Antibody design against a Botryosphaeriales amidase

The target is peptide-N4-(N-acetyl-beta-glucosaminyl)asparagine amidase A from Botryosphaeriales, possibly a single domain of it.

Target sequence: MGNGEIVNGHGPLTLQKALDIARDNESGVDPSVYAFLQRELQSVWSKLLAQPDDYVFTRDEFGLFNYFRQQYDGNEVATKAVQRFWNHYRNADPASRG

Starting Fv, with its heavy (HC) and light (LC) chains each numbered sequentially: VH: EVQLVESGGGLVKPGGSLKLSCTASGFTVGNSGMSWVRQTPEKRLEWVAFIAGGRRITYYPDTVKGRFTISRDNAENTLYLQMSSLKSEDTAIYYCARLELFAFAYWGLGTTLTVSS VL: DIQMTQSPSSLSASLGGRVTITCKASQDIKNAVAWYQHKPGKGPRLLIHYTSFLQPGIPSRFSGSGSGRDYSFSISNLEPEDVATYYCLQFYSGYSFGAGTKLELK

Structure prediction before any mutation:
């Protein structure tokens, strides 16, 4: 997932660090950070489209998807993928049984 | 029906400022990703600003960052592009666009900015 | 920055014919390509999304294909309303358009 990628002025980036930088910039996101997040999302979306009825987002992928959530309003593939994510993690996470 | 209508273009001297408007109908501008894209005199298309739906997150290419500001007024269902420190290379037809899945899916007719001495 | 090299810059073709326009990306863009039609005095019109997905209301004589760095767009059974300039867009990393292809009928 693009760990350690050096992005314009930010040093090595993880996905989470890139999301933190993007959320903290009220006057505009550094274009290179935006481009990094965009590339990561396009890779995730490509995997989803290869298995549109079966692919389950990881937690990190879901966080990235949510950052761009408005892009998917009304999209049935995305809606079903979000539902599969919650069904998978709700049923698999022992803490959520409480 | 989705419609986008740009206005506010004109002639400006280098170093000047101008604010473009884009009035939307058929959808709520605050709920959609919105963008400004320009066509240069050389007929190239260039993205210049993006604002996220539901949040106030904005993005700009380096060519305009610090000079252009995208914003919106949800009560008027209107998108804006505030431009300052204008240069001759900013001369273009400016289009308002609504994004779907990262593509510019709906466009207005454009408004023309000319930056000239 | 991803560069999109679009070819050819102009085309002349007969009614009922077929044309193909290509875009080559400077790196793999994972099918994140769209194709637009642009006529003077109008806003661009999205024809094809994600390489090959035809937008609603667009005739099936428009098509797209490709992968990796190499993408193609075709119009079959050319009609007079197809006279326009056509652009590819990559949206894998930022946004970059090809330089455009002007289509004329003979």
């Amino acid at each position: 997932m693009g760990n350690g990628e050096i992005v314009n002025g930010h040093g090595p980036l993880t996905l989470q660090k890139a999301l933190d930088i993007a959320r903290d910039n009220e006057s505009g996101v550094d274009p290179s950070v935006y481009a990094f997040l965009q590339r990561e999302l396009q890779s995730v979306w490509s995997k989803l489209l290869a298995q549109p009825d079966d692919y389950v987002f990881t937690r990190d992928e879901f966080g990235l998807f949510n950052y761009f959530r408005q892009q998917y309003d009304g999209n049935e593939v995305a809606t079903k993928a979000v539902q599969r994510f919650w069904n998978h993690y709700r049923n698999a996470d022992p803490a959520s049984r409480g | 029906e989705v419609q986008l209508v740009e206005s506010g273009g004109g002639l400006v001297k280098p170093g000047g400022s101008l604010k473009l408007s884009c009035t939307a109908s058929g959808f709520t501008v605050g709920n959609s990703g919105m963008s400004w894209v320009r066509q240069t005199p050389e007929k190239r298309l260039e993205w210049v600003a993006f604002i996220a739906g539901g949040r106030r997150i904005t993005y700009y290419p380096d060519t305009v960052k610090g000079r252009f500001t995208i914003s919106r007024d949800n009560a008027e269902n209107t998108l804006y592009l505030q431009m300052s420190s204008l240069k001759s290379e900013d001369t273009a037809i400016y289009y308002c666009a609504r994004l779907e899945l990262f593509a510019f899916a709906y466009w207005g007719l454009g408004t023309t900015l000319t930056v000239s001495s | 920055d991803i560069q999109m090299t679009q070819s050819p810059s102009s085309l002349s073709a007969s009614l009922g014919g077929r044309v193909t326009i290509t875009c080559k990306a400077s790196q793999d863009i994972k099918n994140a390509v769209a194709w637009y039609q642009h006529k003077p005095g109008k806003g661009p019109r999205l024809l094809i999304h994600y390489t090959s997905f035809l937008q609603p209301g667009i005739p099936s004589r428009f098509s797209g294909s490709g992968s990796g760095r190499d993408y193609s767009f075709s119009i079959s059974n050319l009609e007079p309303e197809d006279v326009a300039t056509y652009y590819c867009l990559q949206f894998y990393s930022g946004y970059s358009f090809g330089a455009g292809t002007k289509l004329e009928l003979k």

All structures and binding effects here come from computation rather than measurement.

Is the LC Y92R variant predicted to show enhanced affinity over the starting design, our first incumbent? No, greatly diminished. LC Tyr92, in CDR-L3, lies against target Arg39 and Gln42 and makes a backbone hydrogen bond with Arg39. With arginine, no reliable complex emerges. Losing the aromatic surface probably matters, and a positive charge beside target Arg39 may add repulsion.

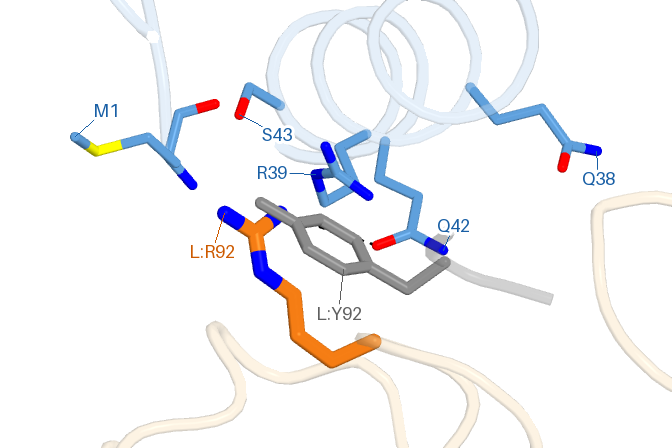
LC Y92R near target Gln38, Arg39, Gln42 and Ser43, with the old side chain gray, the new one orange and target residues blue. The close-ups each come from a single predicted structure, whose polar contacts are dashed; the discussion ignores those that don't recur across predictions.

Would HC G33N be expected to hurt the binder's grip? No, it should improve it. HC Gly33, in CDR-H1, only grazes target Gln70, while asparagine brushes Tyr34 and Gln71. A side chain may fill space that glycine leaves empty, though such light contacts explain little. This variant becomes the incumbent.

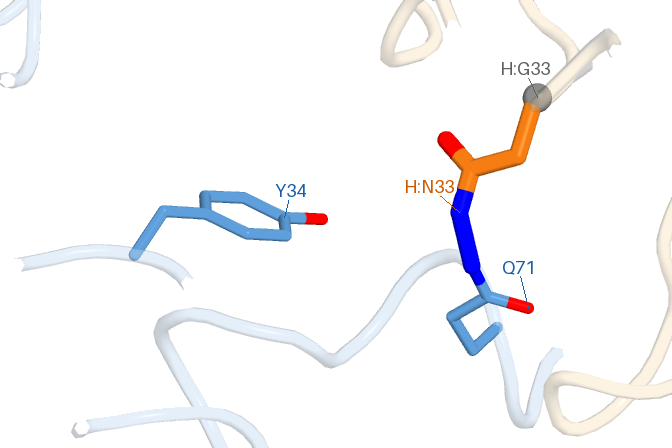
HC G33N near target Tyr34 and Gln71, with the old binder laid onto the new pose.

Is the predicted effect of HC I57Y on affinity positive, negative or null? Strongly negative. HC Ile57, in CDR-H2, rests against target Val29 and Tyr34, where a loop leads into a helix. The tyrosine variant has no dependable placement, suggesting that this spot suits a compact aliphatic side chain better than a long ring.

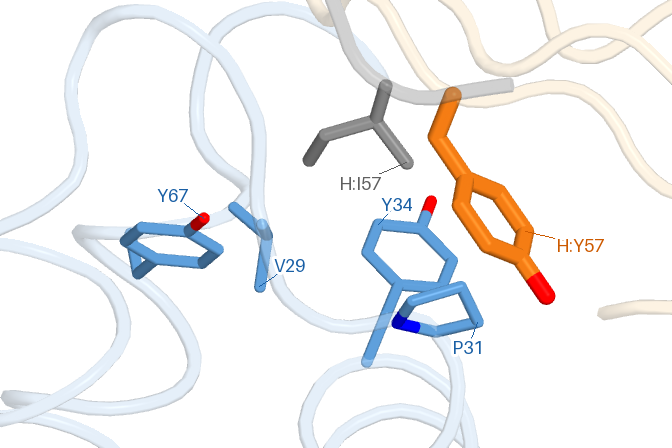
HC I57Y near target Val29, Pro31, Tyr34 and Tyr67.

True or false: relative to the incumbent, HC L101M + LC V33L is predicted to favor binding. True. In CDR-H3, HC Leu101 leans on target Tyr72, whereas the longer, flexible methionine also reaches Trp45 and Asn75, and its backbone hydrogen-bonds to Gln71. LC Tyr50 gains contact with target Gln42 and a hydrogen bond to Tyr72. LC position 33, in CDR-L1, has no lasting target contact as valine or leucine. This trial cannot divide the credit, and both changes carry forward.

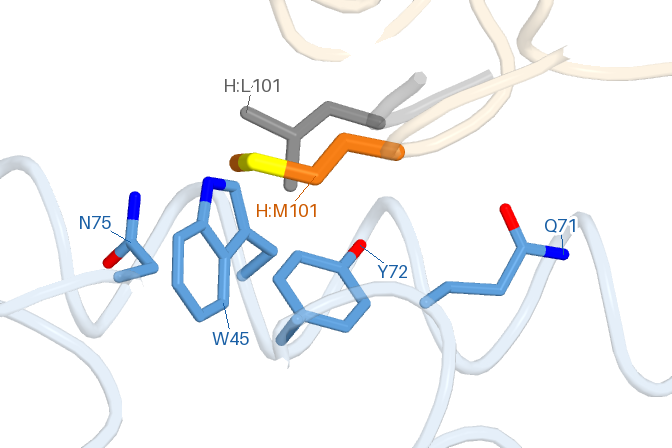
HC L101M near target Trp45, Gln71, Tyr72 and Asn75.

Would you kindly say whether HC I57Y is predicted to improve on this new incumbent? No, it is a large step backward. This time the tyrosine is placed, keeping target Tyr34 but trading Val29 for Pro31. HC Asn33 gains a hydrogen bond to target Gln71, while HC Met101 loses its backbone bond there and HC Tyr59 leaves target Ala35. The ring seems too bulky to sit where isoleucine does.

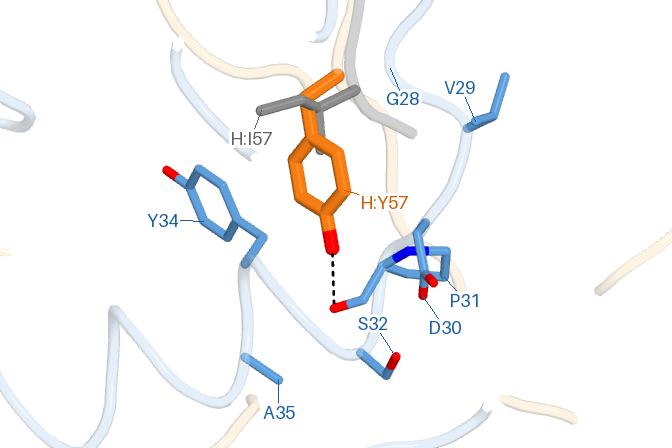
HC I57Y near target Val29, Pro31, Tyr34 and Ala35.

Consider LC F91Y. Does it raise, lower or preserve predicted binding? It lowers it sharply. LC Phe91, in CDR-L3, presses against target Gln42, and its backbone hydrogen-bonds to Gln38. With tyrosine, that bond moves to Gln42 and the whole pose shifts. HC Asn33 and HC Gly53 gain hydrogen bonds to target Gln71, but HC Asn31 and HC Met101 lose theirs to target Gln70 and Gln71, respectively. The added hydroxyl apparently cannot fit without reseating the antibody.

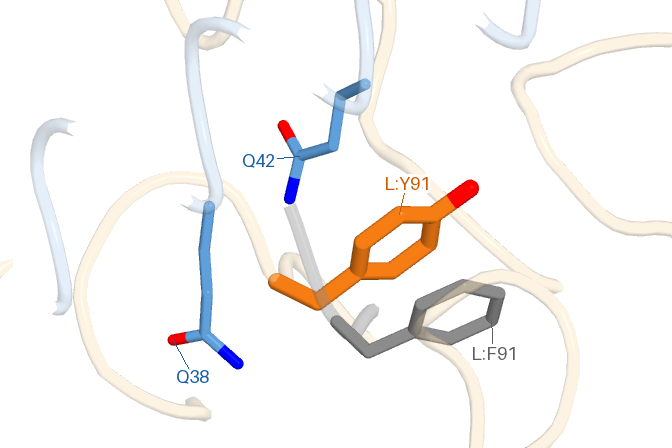
LC F91Y near target Gln38 and Gln42.

Does the HC F102L variant show enhanced computed affinity over the incumbent? No, severely diminished. HC Phe102, in CDR-H3, nestles among target Gln38, Leu41, Phe68, Gln71 and Tyr72, with a backbone hydrogen bond to Gln71. Leucine yields no trustworthy complex. Although hydrophobic, it is probably too small and the wrong shape for this pocket between helices.

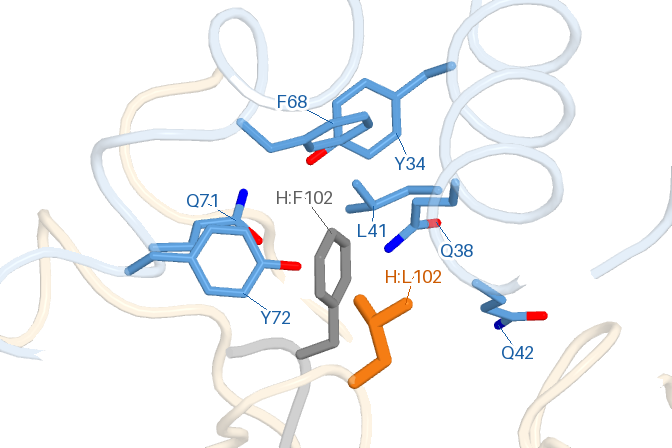
HC F102L near target Gln38, Leu41, Phe68, Gln71 and Tyr72.

Would HC M101L hurt the modelled grip on the target? Yes, it would weaken it. Leucine keeps target Tyr72 but gives up Trp45, Asn75 and the backbone bond to Gln71. LC Tyr50 also loses its contact with target Gln42 and its bond to Tyr72, though HC Asn33 gains a bond to target Gln71. Because LC Leu33 is still present, this reversal shows that methionine itself contributes, probably through its reach.

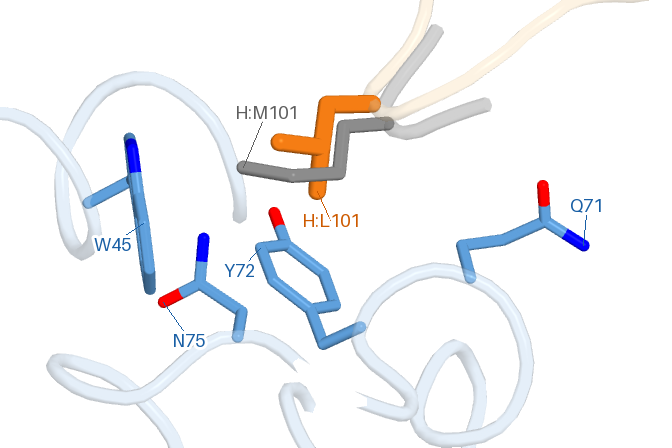
HC M101L near target Trp45, Gln71, Tyr72 and Asn75.

Is the expected effect of HC F102Y + LC A32P on affinity positive, negative or null? Heavily negative. HC Tyr102 stays against target Gln38, Leu41 and Phe68 and hydrogen-bonds to Tyr34, but loses phenylalanine's hold on Gln71 and Tyr72. Its neighbor HC Met101 also lets go of target Asn75 and the backbone bond to Gln71. In CDR-L1, LC Pro32 touches target Gln42 just as alanine does. The hydroxyl may pull the ring out of position, but this pairing cannot clear the proline of blame.

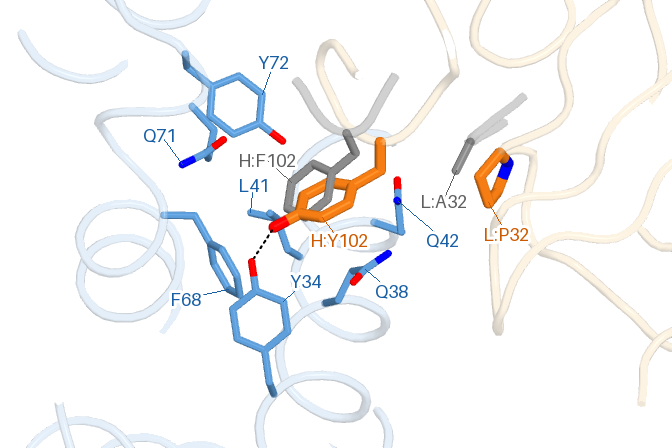
HC F102Y + LC A32P near target Tyr34, Gln38, Leu41, Gln42, Phe68, Gln71 and Tyr72.

True or false: relative to the incumbent, HC N33L is expected to favor binding. False; binding should be about the same. Where HC Asn33 skims target Tyr34 and Gln71, leucine settles against Gln70 and Gln71. Meanwhile HC Arg55 loses its hydrogen bond to the backbone of target Tyr67. Having a medium-sized side chain here seems to matter more than its polarity. The incumbent keeps asparagine.

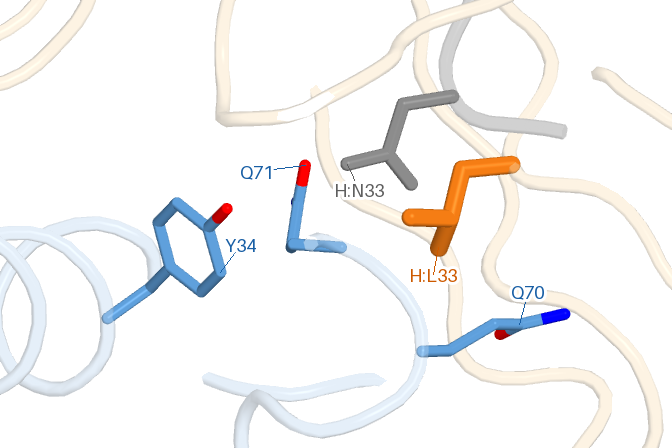
HC N33L near target Tyr34, Gln70 and Gln71.

Could you say whether HC A52P is predicted to improve on the incumbent? Yes, it is an improvement. Neither alanine nor proline at this CDR-H2 position steadily contacts the target, but the neighbors rearrange. HC Arg55 trades its bond to the target Tyr67 backbone for contact with Ser27, HC Arg56 makes a backbone hydrogen bond with target Ser27, and HC Asn33 closes against target Gln71. HC Ile57 and HC Tyr59 leave target Tyr34 and Ala35, respectively. Proline restricts the backbone and may hold CDR-H2 in a shape suited to the target's loop. It joins the incumbent.

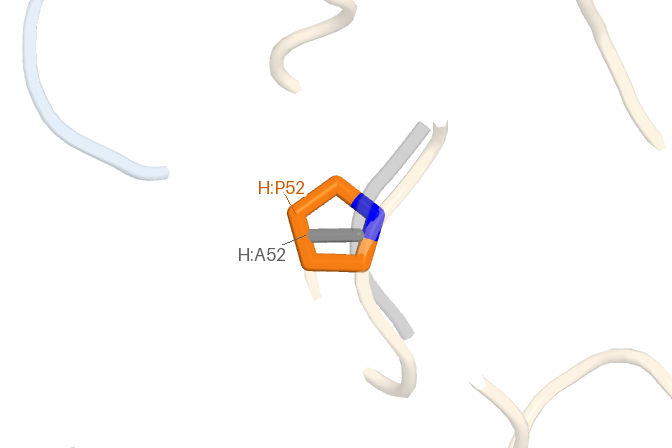
HC A52P, with no target residue close enough to be drawn.

Consider LC Y92V. Is it expected to raise, lower or preserve binding? It should lower it steeply. LC Tyr92 covers target Arg39 and Gln42, and the valine variant finds no convincing pose. Since a small neutral residue fares badly just as arginine does, the likely common cause is loss of the broad ring against these long side chains.

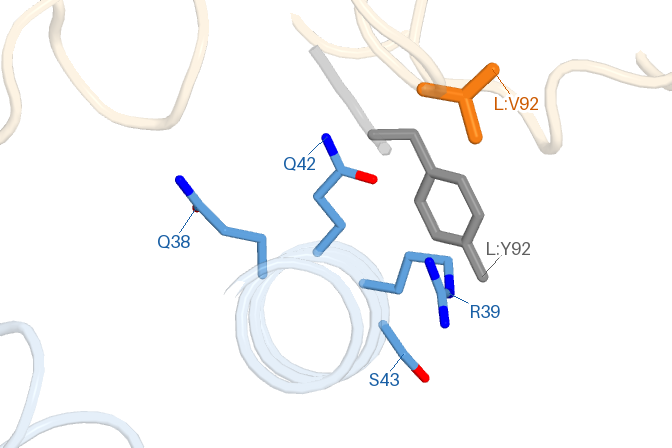
LC Y92V near target Gln38, Arg39, Gln42 and Ser43.

Is HC F102Y alone predicted to enhance affinity over the incumbent? No, it greatly diminishes it. HC Phe102 still fills the pocket around target Leu41, Phe68 and Tyr72, and with tyrosine the binding mode becomes uncertain. This change is therefore harmful without LC A32P, plausibly because the snug, largely nonpolar site accommodates a hydroxyl poorly.

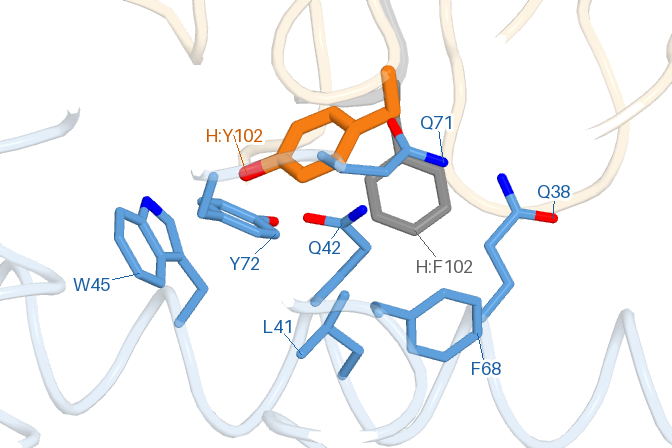
HC F102Y near target Leu41, Phe68, Gln71 and Tyr72, with the variant laid onto the earlier design's pose.

Would LC K30E be expected to hurt the binder's grip? Yes, badly. LC Lys30, in CDR-L1, only brushes target Gln42, Ser43 and Ser46, yet glutamate leaves no credible complex. Charge reversal may be responsible, but these faint contacts with neutral residues do not explain the loss.

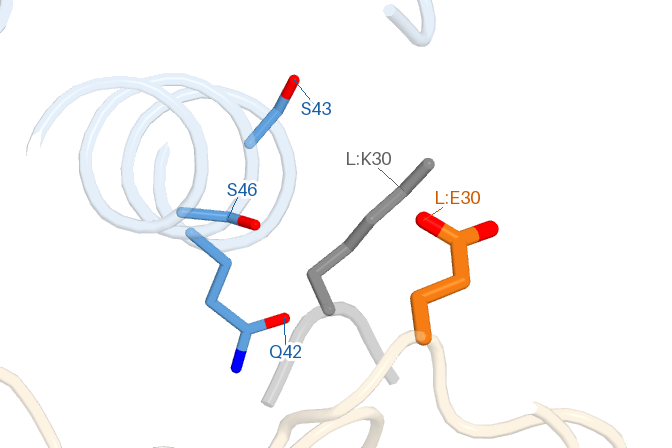
LC K30E near target Gln42, Ser43 and Ser46.

Is the modelled effect of LC S93Y on affinity positive, negative or null? Very negative. LC Ser93, in CDR-L3, both touches and hydrogen-bonds to target Arg39, while tyrosine keeps only the touch. LC Gly94 loses its backbone bond to target Gln38, and LC Tyr50 its contact with target Gln42 and bond to Tyr72. HC Phe102 does gain contact with target Gln42, but the bulky tyrosine appears to unsettle a close polar fit.

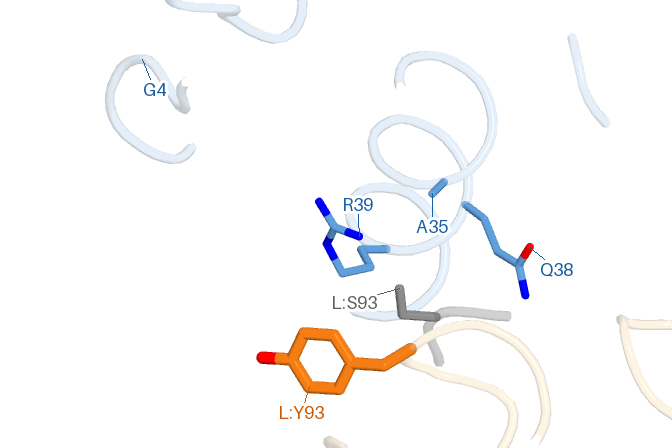
LC S93Y near target Ala35, Gln38 and Arg39.

True or false: relative to the incumbent, HC R56K + LC Y50T is predicted to favor binding. False; binding would be essentially unaffected. In CDR-H2, HC Arg56 lies against target Ser27 and bonds to it through the backbone, whereas lysine merely grazes it. In CDR-L2, LC Tyr50 hydrogen-bonds to target Gln42 and Tyr72 and rests on Gln42, Trp45 and Leu49, whereas threonine just reaches Leu49. HC Asn33 and HC Met101 also slip from target Gln71 and Asn75, respectively. These losses do not account for the even result, and neither change is isolated or kept.

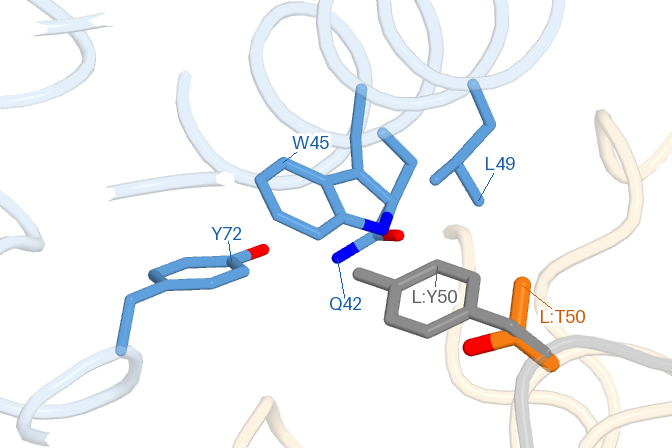
LC Y50T near target Gln42, Trp45, Leu49 and Tyr72.

The best design overall carries HC G33N + A52P + L101M and LC V33L. It is predicted to bind far better than the starting design, with a confidently modelled interface.

Final sequence: VH: EVQLVESGGGLVKPGGSLKLSCTASGFTVGNSNMSWVRQTPEKRLEWVAFIPGGRRITYYPDTVKGRFTISRDNAENTLYLQMSSLKSEDTAIYYCARLEMFAFAYWGLGTTLTVSS VL: DIQMTQSPSSLSASLGGRVTITCKASQDIKNALAWYQHKPGKGPRLLIHYTSFLQPGIPSRFSGSGSGRDYSFSISNLEPEDVATYYCLQFYSGYSFGAGTKLELK

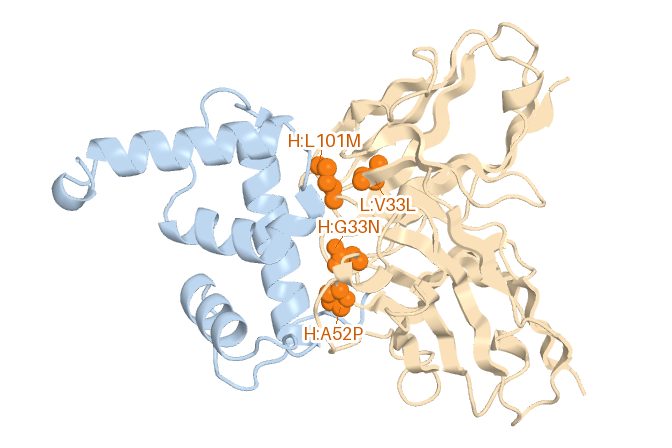
The whole final complex, with the target pale blue, the binder pale orange and side chains that differ from the start shown as orange spheres.

The predictions favor an interface anchored by CDR-H3, with phenylalanine at HC 102 in the pocket around target Leu41, Phe68 and Tyr72, and flexible methionine at HC 101 reaching target Trp45 and Asn75. Along the target helix bearing Gln38, Arg39 and Gln42, they favor phenylalanine at LC 91, tyrosine at LC 92 and small, polar serine at LC 93. Near target Ser27 and Val29, they favor compact isoleucine at HC 57, with proline at HC 52 probably shaping CDR-H2. HC 33 accepts asparagine or leucine, and HC 56 and LC 50 tolerate the one joint change tried.

The predictions argue against adding a hydroxyl to the rings at HC 102 or LC 91, removing the rings at HC 102 or LC 92, putting bulky tyrosine at HC 57 or LC 93, and replacing lysine at LC 30 with glutamate.